Designing a nanobody against the ribosomal silencing factor RsfS

This site on RsfS, from a Chloroflexota bacterium, posed a mixed chemical problem. Aromatic and aliphatic side chains lay among charged ones, across strands, helices and loops. A binder had to cover the greasy surfaces while leaving the charges either wet or suitably paired.

Target sequence: MSLNQEKIRNTDEEFKRANSLTDILADKQVADILLLDLRALQTFADFFIIGTVDNIRQAKTVVDLISKQKKELGASLIKQDGGPESDWILLDVSGVVIHLFNKETREYYDLESLWSSAKTILRIH

Starting nanobody: QVQLQESGGGLVQPGGSLRLSCAASGSISDFVFGGWYRQVPGKERELVATITIFGMTYFADSARGRFTISRGNAKNTVYLQMNNLKPEDTAVYYCWSFFPRPTKRDTWGQGTQVTVSS

The predicted pose of the binder on its target:
């Protein structure tokens, strides 16, 4: 069985989850939102969502909201590292990995360049 | 320039263990992602394990429960502990890492052979 067939069978839920998570970030005024499709790149995540937060209050609001919506997102597991007070928060929502940065830290790590060959599904400025 | 050097490969009997290590050299930042891929001749590379800067780990189904991935005490060192090895684990294992400085690109090692046979 090819990897593509397995990924296609399993990723419809991940794609829907990624779009829902993107909507949540946009509703909470996260800036410069980028949704990347990694499914063809044989890496550890199906999708990345990268966004910029202005302050701790915004970051806390986003993290709390996503955590409370685990069931609605269809997620079996949410893993988090970094806190709302950190420069970088990583949330793994069952194959959709969200990166929230402040502006300076986002420019430093530049994860977008690492996966520049990934398909951009959505960009919200 | 960042260089990755793998070590620890070799010949082992089924049920045995090997520890692969990957050391990064150069004037570099800490890695953001590190990990291991493997390749059997005639097939595509496949992910084995990944570890993030925060210590979160990811494993392929074939590795889960038998392999562990960890950061070493030395800066930018990644280990893959492979236990209960099977003949189907025979492959070339490649270290992979992403460093935001100096290159902002992923970096690959040259590979180390692991052979599991009786």
């Amino acid at each position: 069985m090819s990897l593509n067939q397995e990924k296609i069978r399993n990723t419809d839920e991940e794609f829907k989850r990624a779009n829902s998570l993107t909507d949540i970030l946009a509703d909470k005024q996260v800036a410069d939102i980028l949704l990347l499709d990694l499914r063809a790149l044989q890496t550890f995540a199906d999708f990345f969502i990268i966004g910029t937060v202005d302050n701790i209050r915004q970051a806390k609001t986003v993290v709390d909201l996503i955590s409370k919506q685990k069931k609605e997102l269809g997620a079996s597991l949410i893993k988090q590292d970094g806190g709302p007070e950190s420069d970088w928060i990583l949330l793994d929502v069952s194959g959709v990995v969200i990166h929230l940065f402040n502006k300076e830290t986002r420019e430093y790590y530049d994860l977008e360049s690492l996966w520049s060959s990934a398909k951009t599904i959505l960009r919200i400025h | 320039q960042v260089q990755l050097q793998e070590s620890g490969g070799g010949l082992v009997q089924p049920g045995g263990s090997l520890r692969l290590s990957c050391a990064a050299s150069g004037s570099i930042s800490d890695f953001v992602f590190g990990g291991w891929y493997r390749q059997v001749p005639g097939k595509e590379r496949e992910l084995v394990a990944t570890i993030t800067i925060f210590g979160m780990t990811y494993f392929a189904d074939s590795a889960r429960g038998r392999f562990t991935i960890s950061r070493g005490n030395a800066k930018n060192t990644v280990y893959l502990q492979m236990n209960n090895l099977k003949p189907e684990d025979t492959a070339v294992y490649y270290c992979w890492s992403f460093f935001p400085r100096p290159t902002k690109r992923d970096t690959w090692g040259q590979g180390t052979q692991v052979t599991v046979s009786s």

Nothing was measured in a laboratory: structures and outcomes alike were computed. Residues are numbered sequentially along each chain, not by an antibody scheme. The starting nanobody, which served as the first lead, met the target with all three CDR loops and part of its framework.

Mutant 1. Engineered into the current lead, I53L was predicted to preserve binding. In CDR2, Ile53 had rested against the target's Trp88, whereas leucine only grazed target Tyr109. The binder's Phe54 also left target Leu90. These contacts apparently mattered little, and the lead kept its isoleucine.

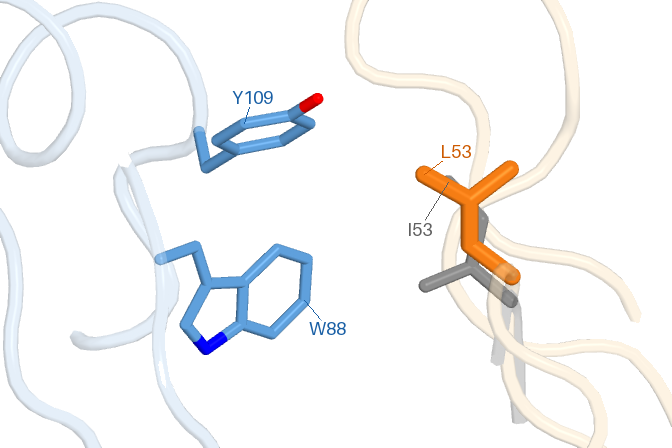
I53L beside target Trp88 and Tyr109, with the old side chain in gray, the new one in orange and target residues in blue. Dashes in these pictures mark polar contacts in a single prediction; a bond that most other predictions lack is treated as absent in the text.

Mutant 2. With T52V, predicted affinity improved greatly. Thr52 in CDR2 had made no steady contact, and valine merely brushed target Leu90. Elsewhere in the binder, Phe33 gained target Leu111 and Phe54 lost target Leu90. Such small shifts hardly explained the gain, though exchanging a hydroxyl for a methyl may have suited the nonpolar surroundings or settled the loop. This mutant became the current lead.

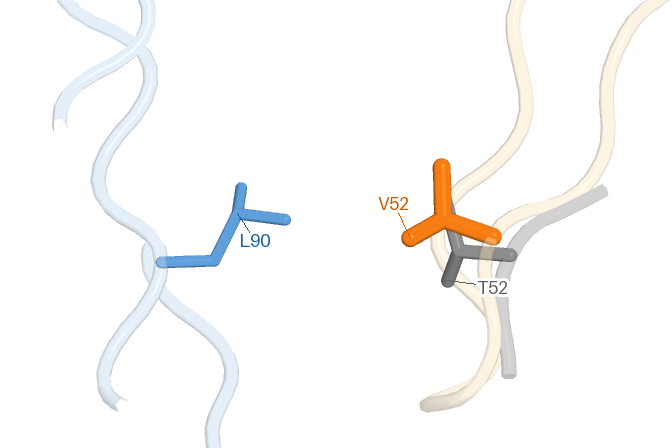
T52V beside target Leu90.

Mutant 3. For F98R, modelled binding went down sharply. Phe98 in CDR3 had lain against target Leu114. Arginine kept that contact, hydrogen-bonded to the same residue's backbone and reached target Trp115, but the binder's Lys104 and Asp106 lost target Asp110 and Leu114, respectively. Placing a charge against hydrophobic side chains probably cost more than the bond repaid. Arginine was not kept.

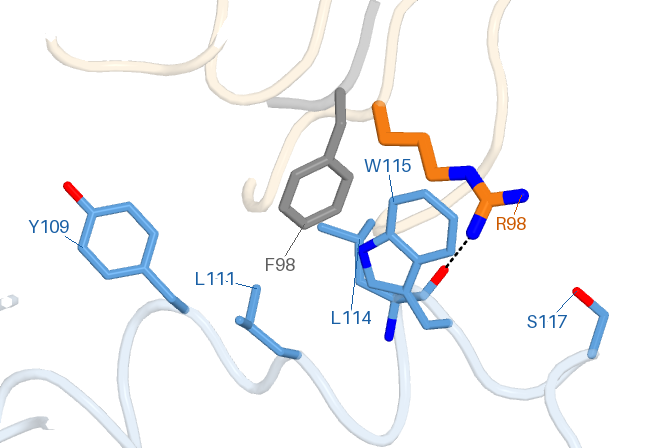
F98R among target Tyr109, Leu111, Leu114 and Trp115.

Mutant 4. Introduced together, Y58Q, W96A and R101I were predicted to loosen binding severely. In the lead, CDR2's Tyr58 touched target Phe44 and hydrogen-bonded to target Asp92, while CDR3's Trp96 and Arg101 met target Trp115 and Tyr108. The mutant could not be placed reliably on the target and was dropped. Losing two aromatic rings was a plausible cause, but no single substitution could be blamed.

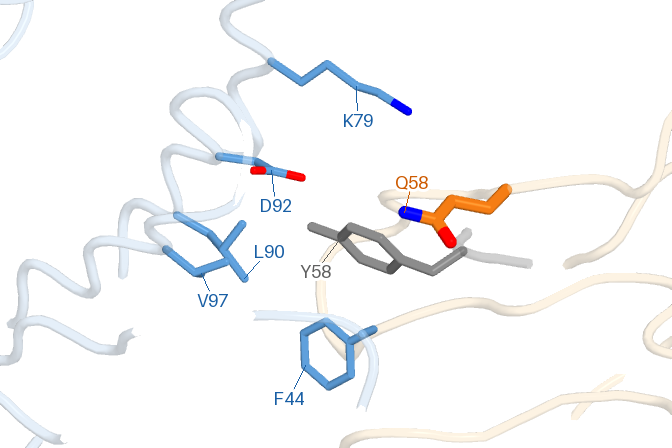
Y58Q with target Phe44, Asp92 and Val97.

Mutant 5. With V32M, M56K and K104H, computed affinity worsened greatly. Val32 in CDR1 had contacted target Trp88 and Tyr109, Met56 in CDR2 had lain along target Lys79, Gln80, Asp81 and Leu90, and Lys104 in CDR3 had met target Glu107 and Asp110. No trustworthy arrangement emerged for the mutant, so repulsion between its Lys56 and target Lys79 remained only a guess. The lead stood.

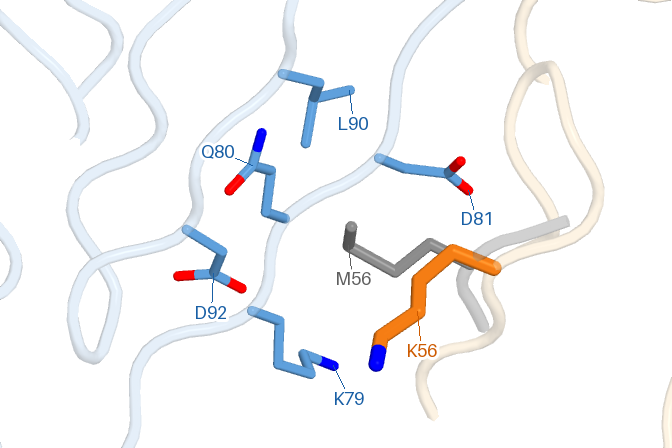
M56K, laid onto the earlier design's pose, near target Lys79, Gln80, Asp81 and Leu90.

Mutant 6. For Y58F, predicted binding went up. Removing the hydroxyl ended the hydrogen bond to target Asp92, but the ring still lay against target Phe44 and Asp92 and now reached Val97 as well. The binder's Phe33 gained target Trp88 and its Val52 settled onto target Leu90, while its Leu47 left target Thr43. An interface hydrogen bond replaces bonds to water, so this one may have been worth little. Phe58 was carried forward.

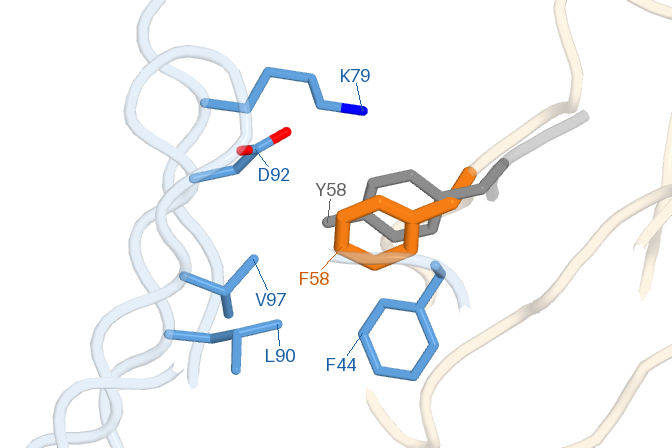
Y58F with target Phe44, Leu90, Asp92 and Val97.

Mutant 7. Built into the current lead, F33A was predicted to weaken binding drastically. Phe33 in CDR1 had nestled among the target's Phe44, Trp88, Leu111, Leu114 and Trp115, and alanine held none of them. New contacts from binder Leu47 and Ile53 did not compensate. The ring appeared to anchor the nanobody in a hydrophobic cluster that a methyl group could not span, and phenylalanine stayed.

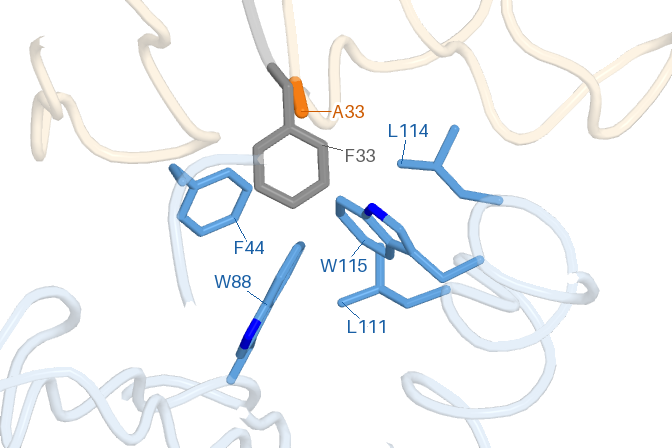
F33A among target Phe44, Trp88, Leu111, Leu114 and Trp115.

Mutant 8. With M56W, expected affinity worsened. Methionine had followed the target strand from Lys79 to Asp81, with a backbone hydrogen bond to Asp81. Tryptophan still touched target Asp81 and Leu90, but traded Lys79 and Gln80 for Phe44 and Asp92. The backbone bond vanished, as did the one from binder Thr57 to target Lys79. The rigid indole probably disturbed CDR2's fit along the strand, and it was not kept.

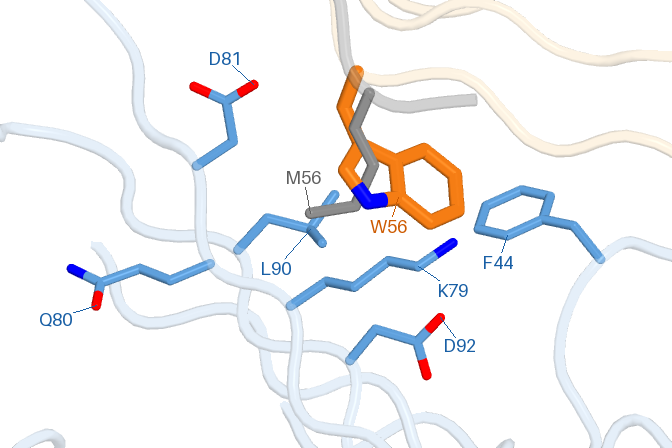
M56W with target Phe44, Lys79, Asp81, Leu90 and Asp92.

Mutant 9. For I53L, F58K and F98Y together, computed binding fell steeply. The binder's Leu53 retained target Trp88, and its Tyr98 added a hydrogen bond to the backbone of target Tyr109. Its Lys58 kept target Phe44 and formed a salt bridge with Asp92, but lost Val97. Binder Thr57 also lost its backbone bond. Since I53L had been neutral earlier, losing the ring at position 58 was a reasonable suspect, though this was not isolated. The lead was unchanged.

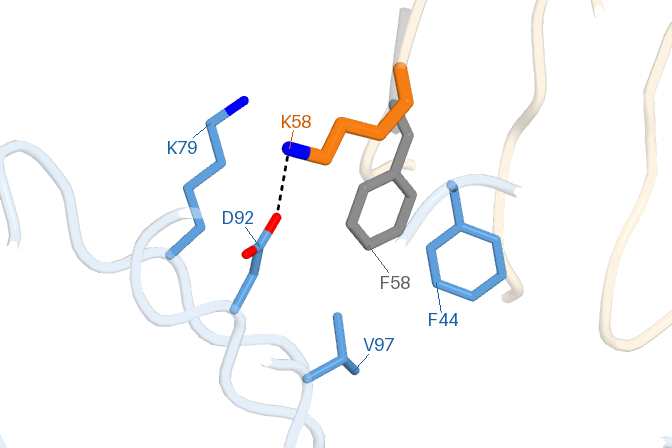
F58K with target Phe44, Lys79, Asp92 and Val97.

Mutant 10. Engineered into the current lead, G55D loosened predicted binding. Gly55 in CDR2 had only skimmed target Asp81, and aspartate gained a backbone hydrogen bond to it. However, it also brought two acidic residues together, and may have strained a turn that suited glycine. Either effect could have outweighed the bond. Glycine remained.

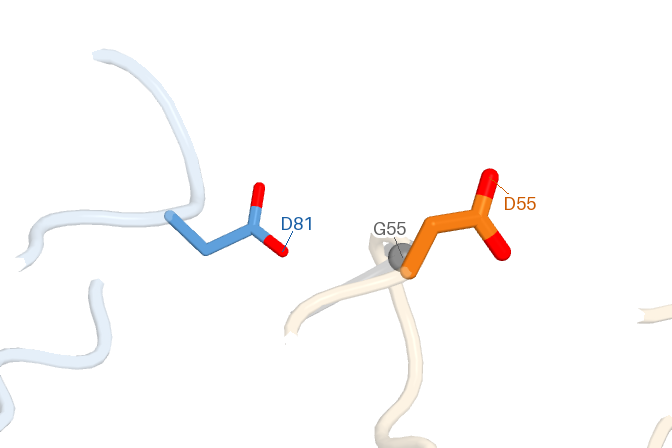
G55D beside target Asp81.

Mutant 11. With V32F, F54W and P100L, modelled affinity worsened greatly. The binder's Val32 had touched target Trp88 and Tyr109, its Phe54 target Asp81, Gly82 and Trp88, and its CDR3 Pro100 target Tyr108 and Tyr109. Enlarging all three may have crowded the interface, but without a dependable model of the complex the cause stayed unresolved. None was retained.

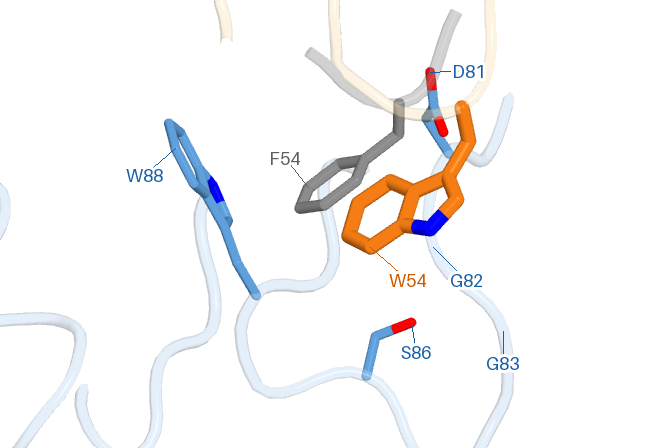
F54W near target Asp81, Gly82 and Trp88.

Mutant 12. For F58I, predicted binding went down. Isoleucine held target Phe44 but no longer reached Asp92 or Val97. Amid other rearrangements, binder Phe33 lost target Leu114 and the framework's Tyr37 lost its hydrogen bond to target Gln42. Hydrophobicity alone seemed insufficient where a flat ring had fitted, and the lead kept Phe58.

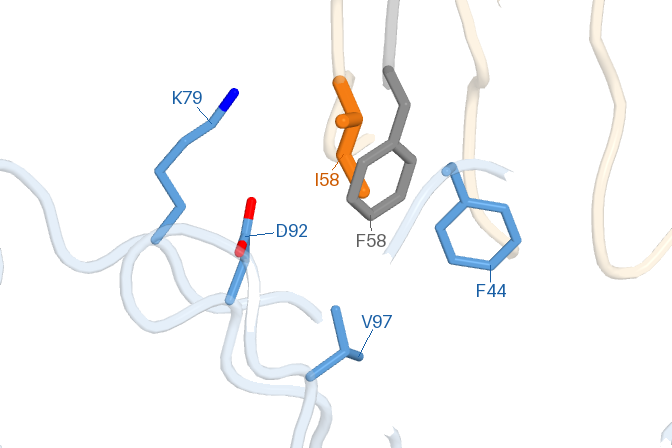
F58I with target Phe44, Asp92 and Val97.

Mutant 13. Placed in the current lead, F54V was predicted to preserve binding. Valine kept target Asp81 and Trp88 and exchanged Gly82 for Leu90, while binder Val52 also gained target Trp88. This CDR2 position apparently accepted a smaller nonpolar group, but with no clear advantage the substitution was not adopted.

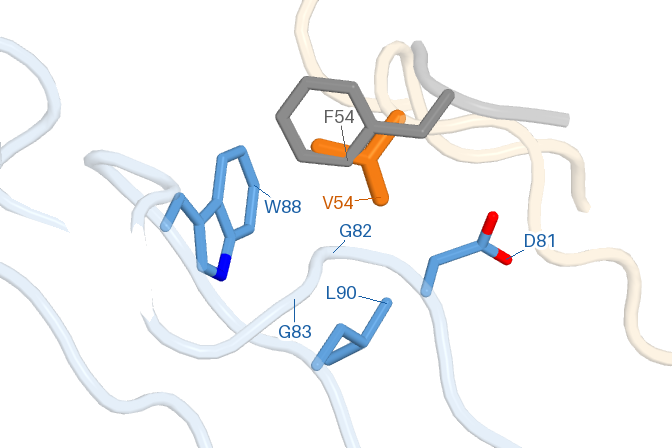
F54V near target Asp81, Gly82, Trp88 and Leu90.

Mutant 14. With S29G, F58W and P100G, computed affinity worsened. Position 29 in CDR1 lost a faint contact with target Tyr108, although binder Asp30 gained a hydrogen bond there. The new Trp58 kept target Phe44 and hydrogen-bonded to Asp92, but lost Val97. Binder Gly100 only grazed target Tyr109, where proline had leaned on both tyrosines. Lost packing and two flexible glycines were possible causes, and the mutant was set aside.

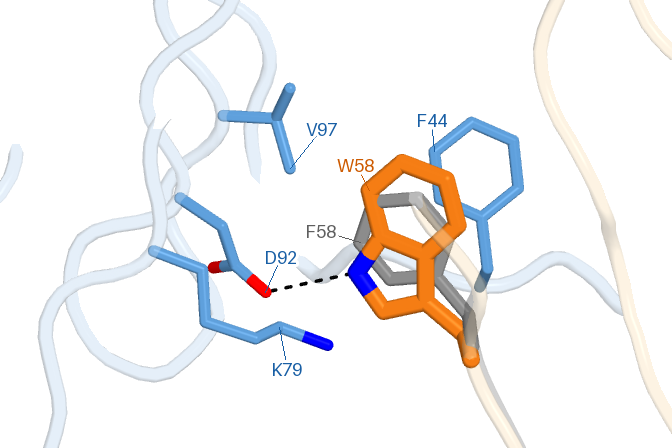
F58W with target Phe44, Lys79, Asp92 and Val97.

Mutant 15. For F33D, F58Y and R101L together, expected binding dropped sharply. The binder's Asp33 scarcely reached target Trp115 and missed the rest of the hydrophobic cluster. Its Tyr58 restored the hydrogen bond to target Asp92, and its Leu101 kept target Tyr108. Removing Phe33 and having tyrosine at 58 had each been unfavorable before, so both probably contributed. The lead stood.

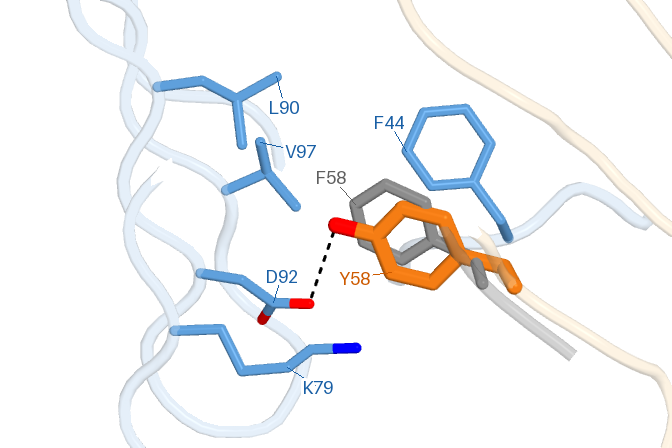
F58Y with target Phe44, Asp92 and Val97.

Mutant 16. Engineered alone into the current lead, F58W left predicted binding about the same. The indole lay against target Phe44 and Leu90 and hydrogen-bonded to Asp92, giving up Val97. A larger ring thus seemed acceptable, which pointed to one or both glycines as the problem in mutant 14. Phenylalanine stayed.

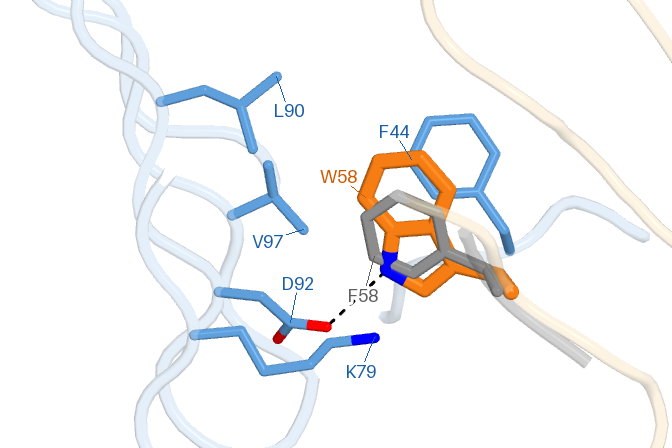
F58W with target Phe44, Leu90, Asp92 and Val97.

Mutant 17. With V32A, F98Y and P102E, predicted affinity improved. The binder's smaller Ala32 still touched target Trp88 and Tyr109. Its Tyr98 kept target Leu114 and added both packing and a hydrogen bond to the backbone at target Tyr109. Glu102 in CDR3, like the proline before it, made no steady contact. Elsewhere, binder Val52 gained target Trp88 and binder Phe33 lost target Leu114. Tyrosine offered the most visible explanation, but it was never tested alone and had also appeared in mutant 9. All three substitutions were kept.

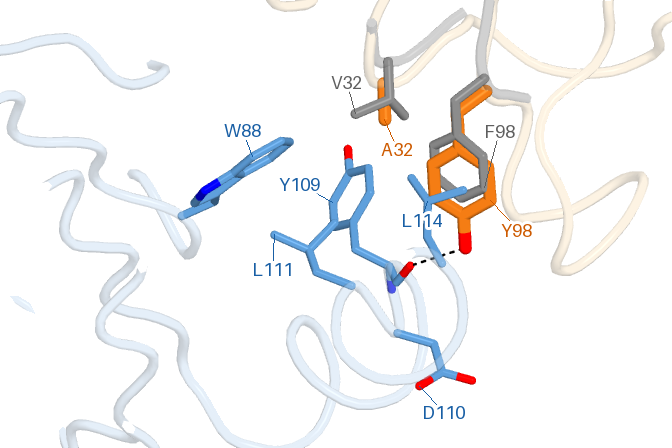
F98Y and V32A with target Trp88, Tyr109 and Leu114.

The best design overall was mutant 17, which carried V32A, T52V, Y58F, F98Y and P102E and was predicted to bind far better than the start, with a confidently modelled interface.

Final sequence: QVQLQESGGGLVQPGGSLRLSCAASGSISDFAFGGWYRQVPGKERELVATIVIFGMTFFADSARGRFTISRGNAKNTVYLQMNNLKPEDTAVYYCWSYFPRETKRDTWGQGTQVTVSS

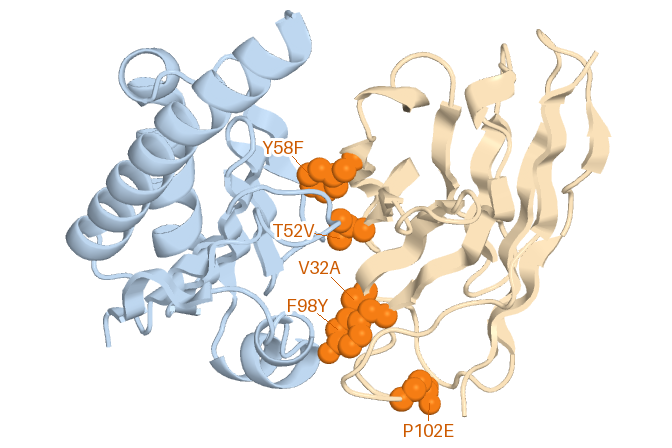
The final complex, with the target in pale blue, the binder in pale orange and side chains that differ from the start as orange spheres.

The predictions favored a binder built around Phe33, set into the target's cluster of Phe44, Trp88, Leu111 and Trp115. At binder position 58 they favored a ring against target Phe44: phenylalanine or tryptophan, ahead of tyrosine or isoleucine. CDR2 did best with nonpolar valine at 52, glycine at 55 and flexible methionine at 56 along the target strand, while 53 and 54 tolerated the nonpolar replacements tried singly. In CDR3, the favored designs had an aromatic residue at 98 against target Leu114 and kept Pro100 against target Tyr108 and Tyr109.

The predictions argued against shrinking binder position 33, adding bulk at 56, or placing aspartate at 55 or arginine at 98. An added hydrogen bond or salt bridge was no guarantee of better predicted binding, particularly when it came at the cost of a well-fitted ring.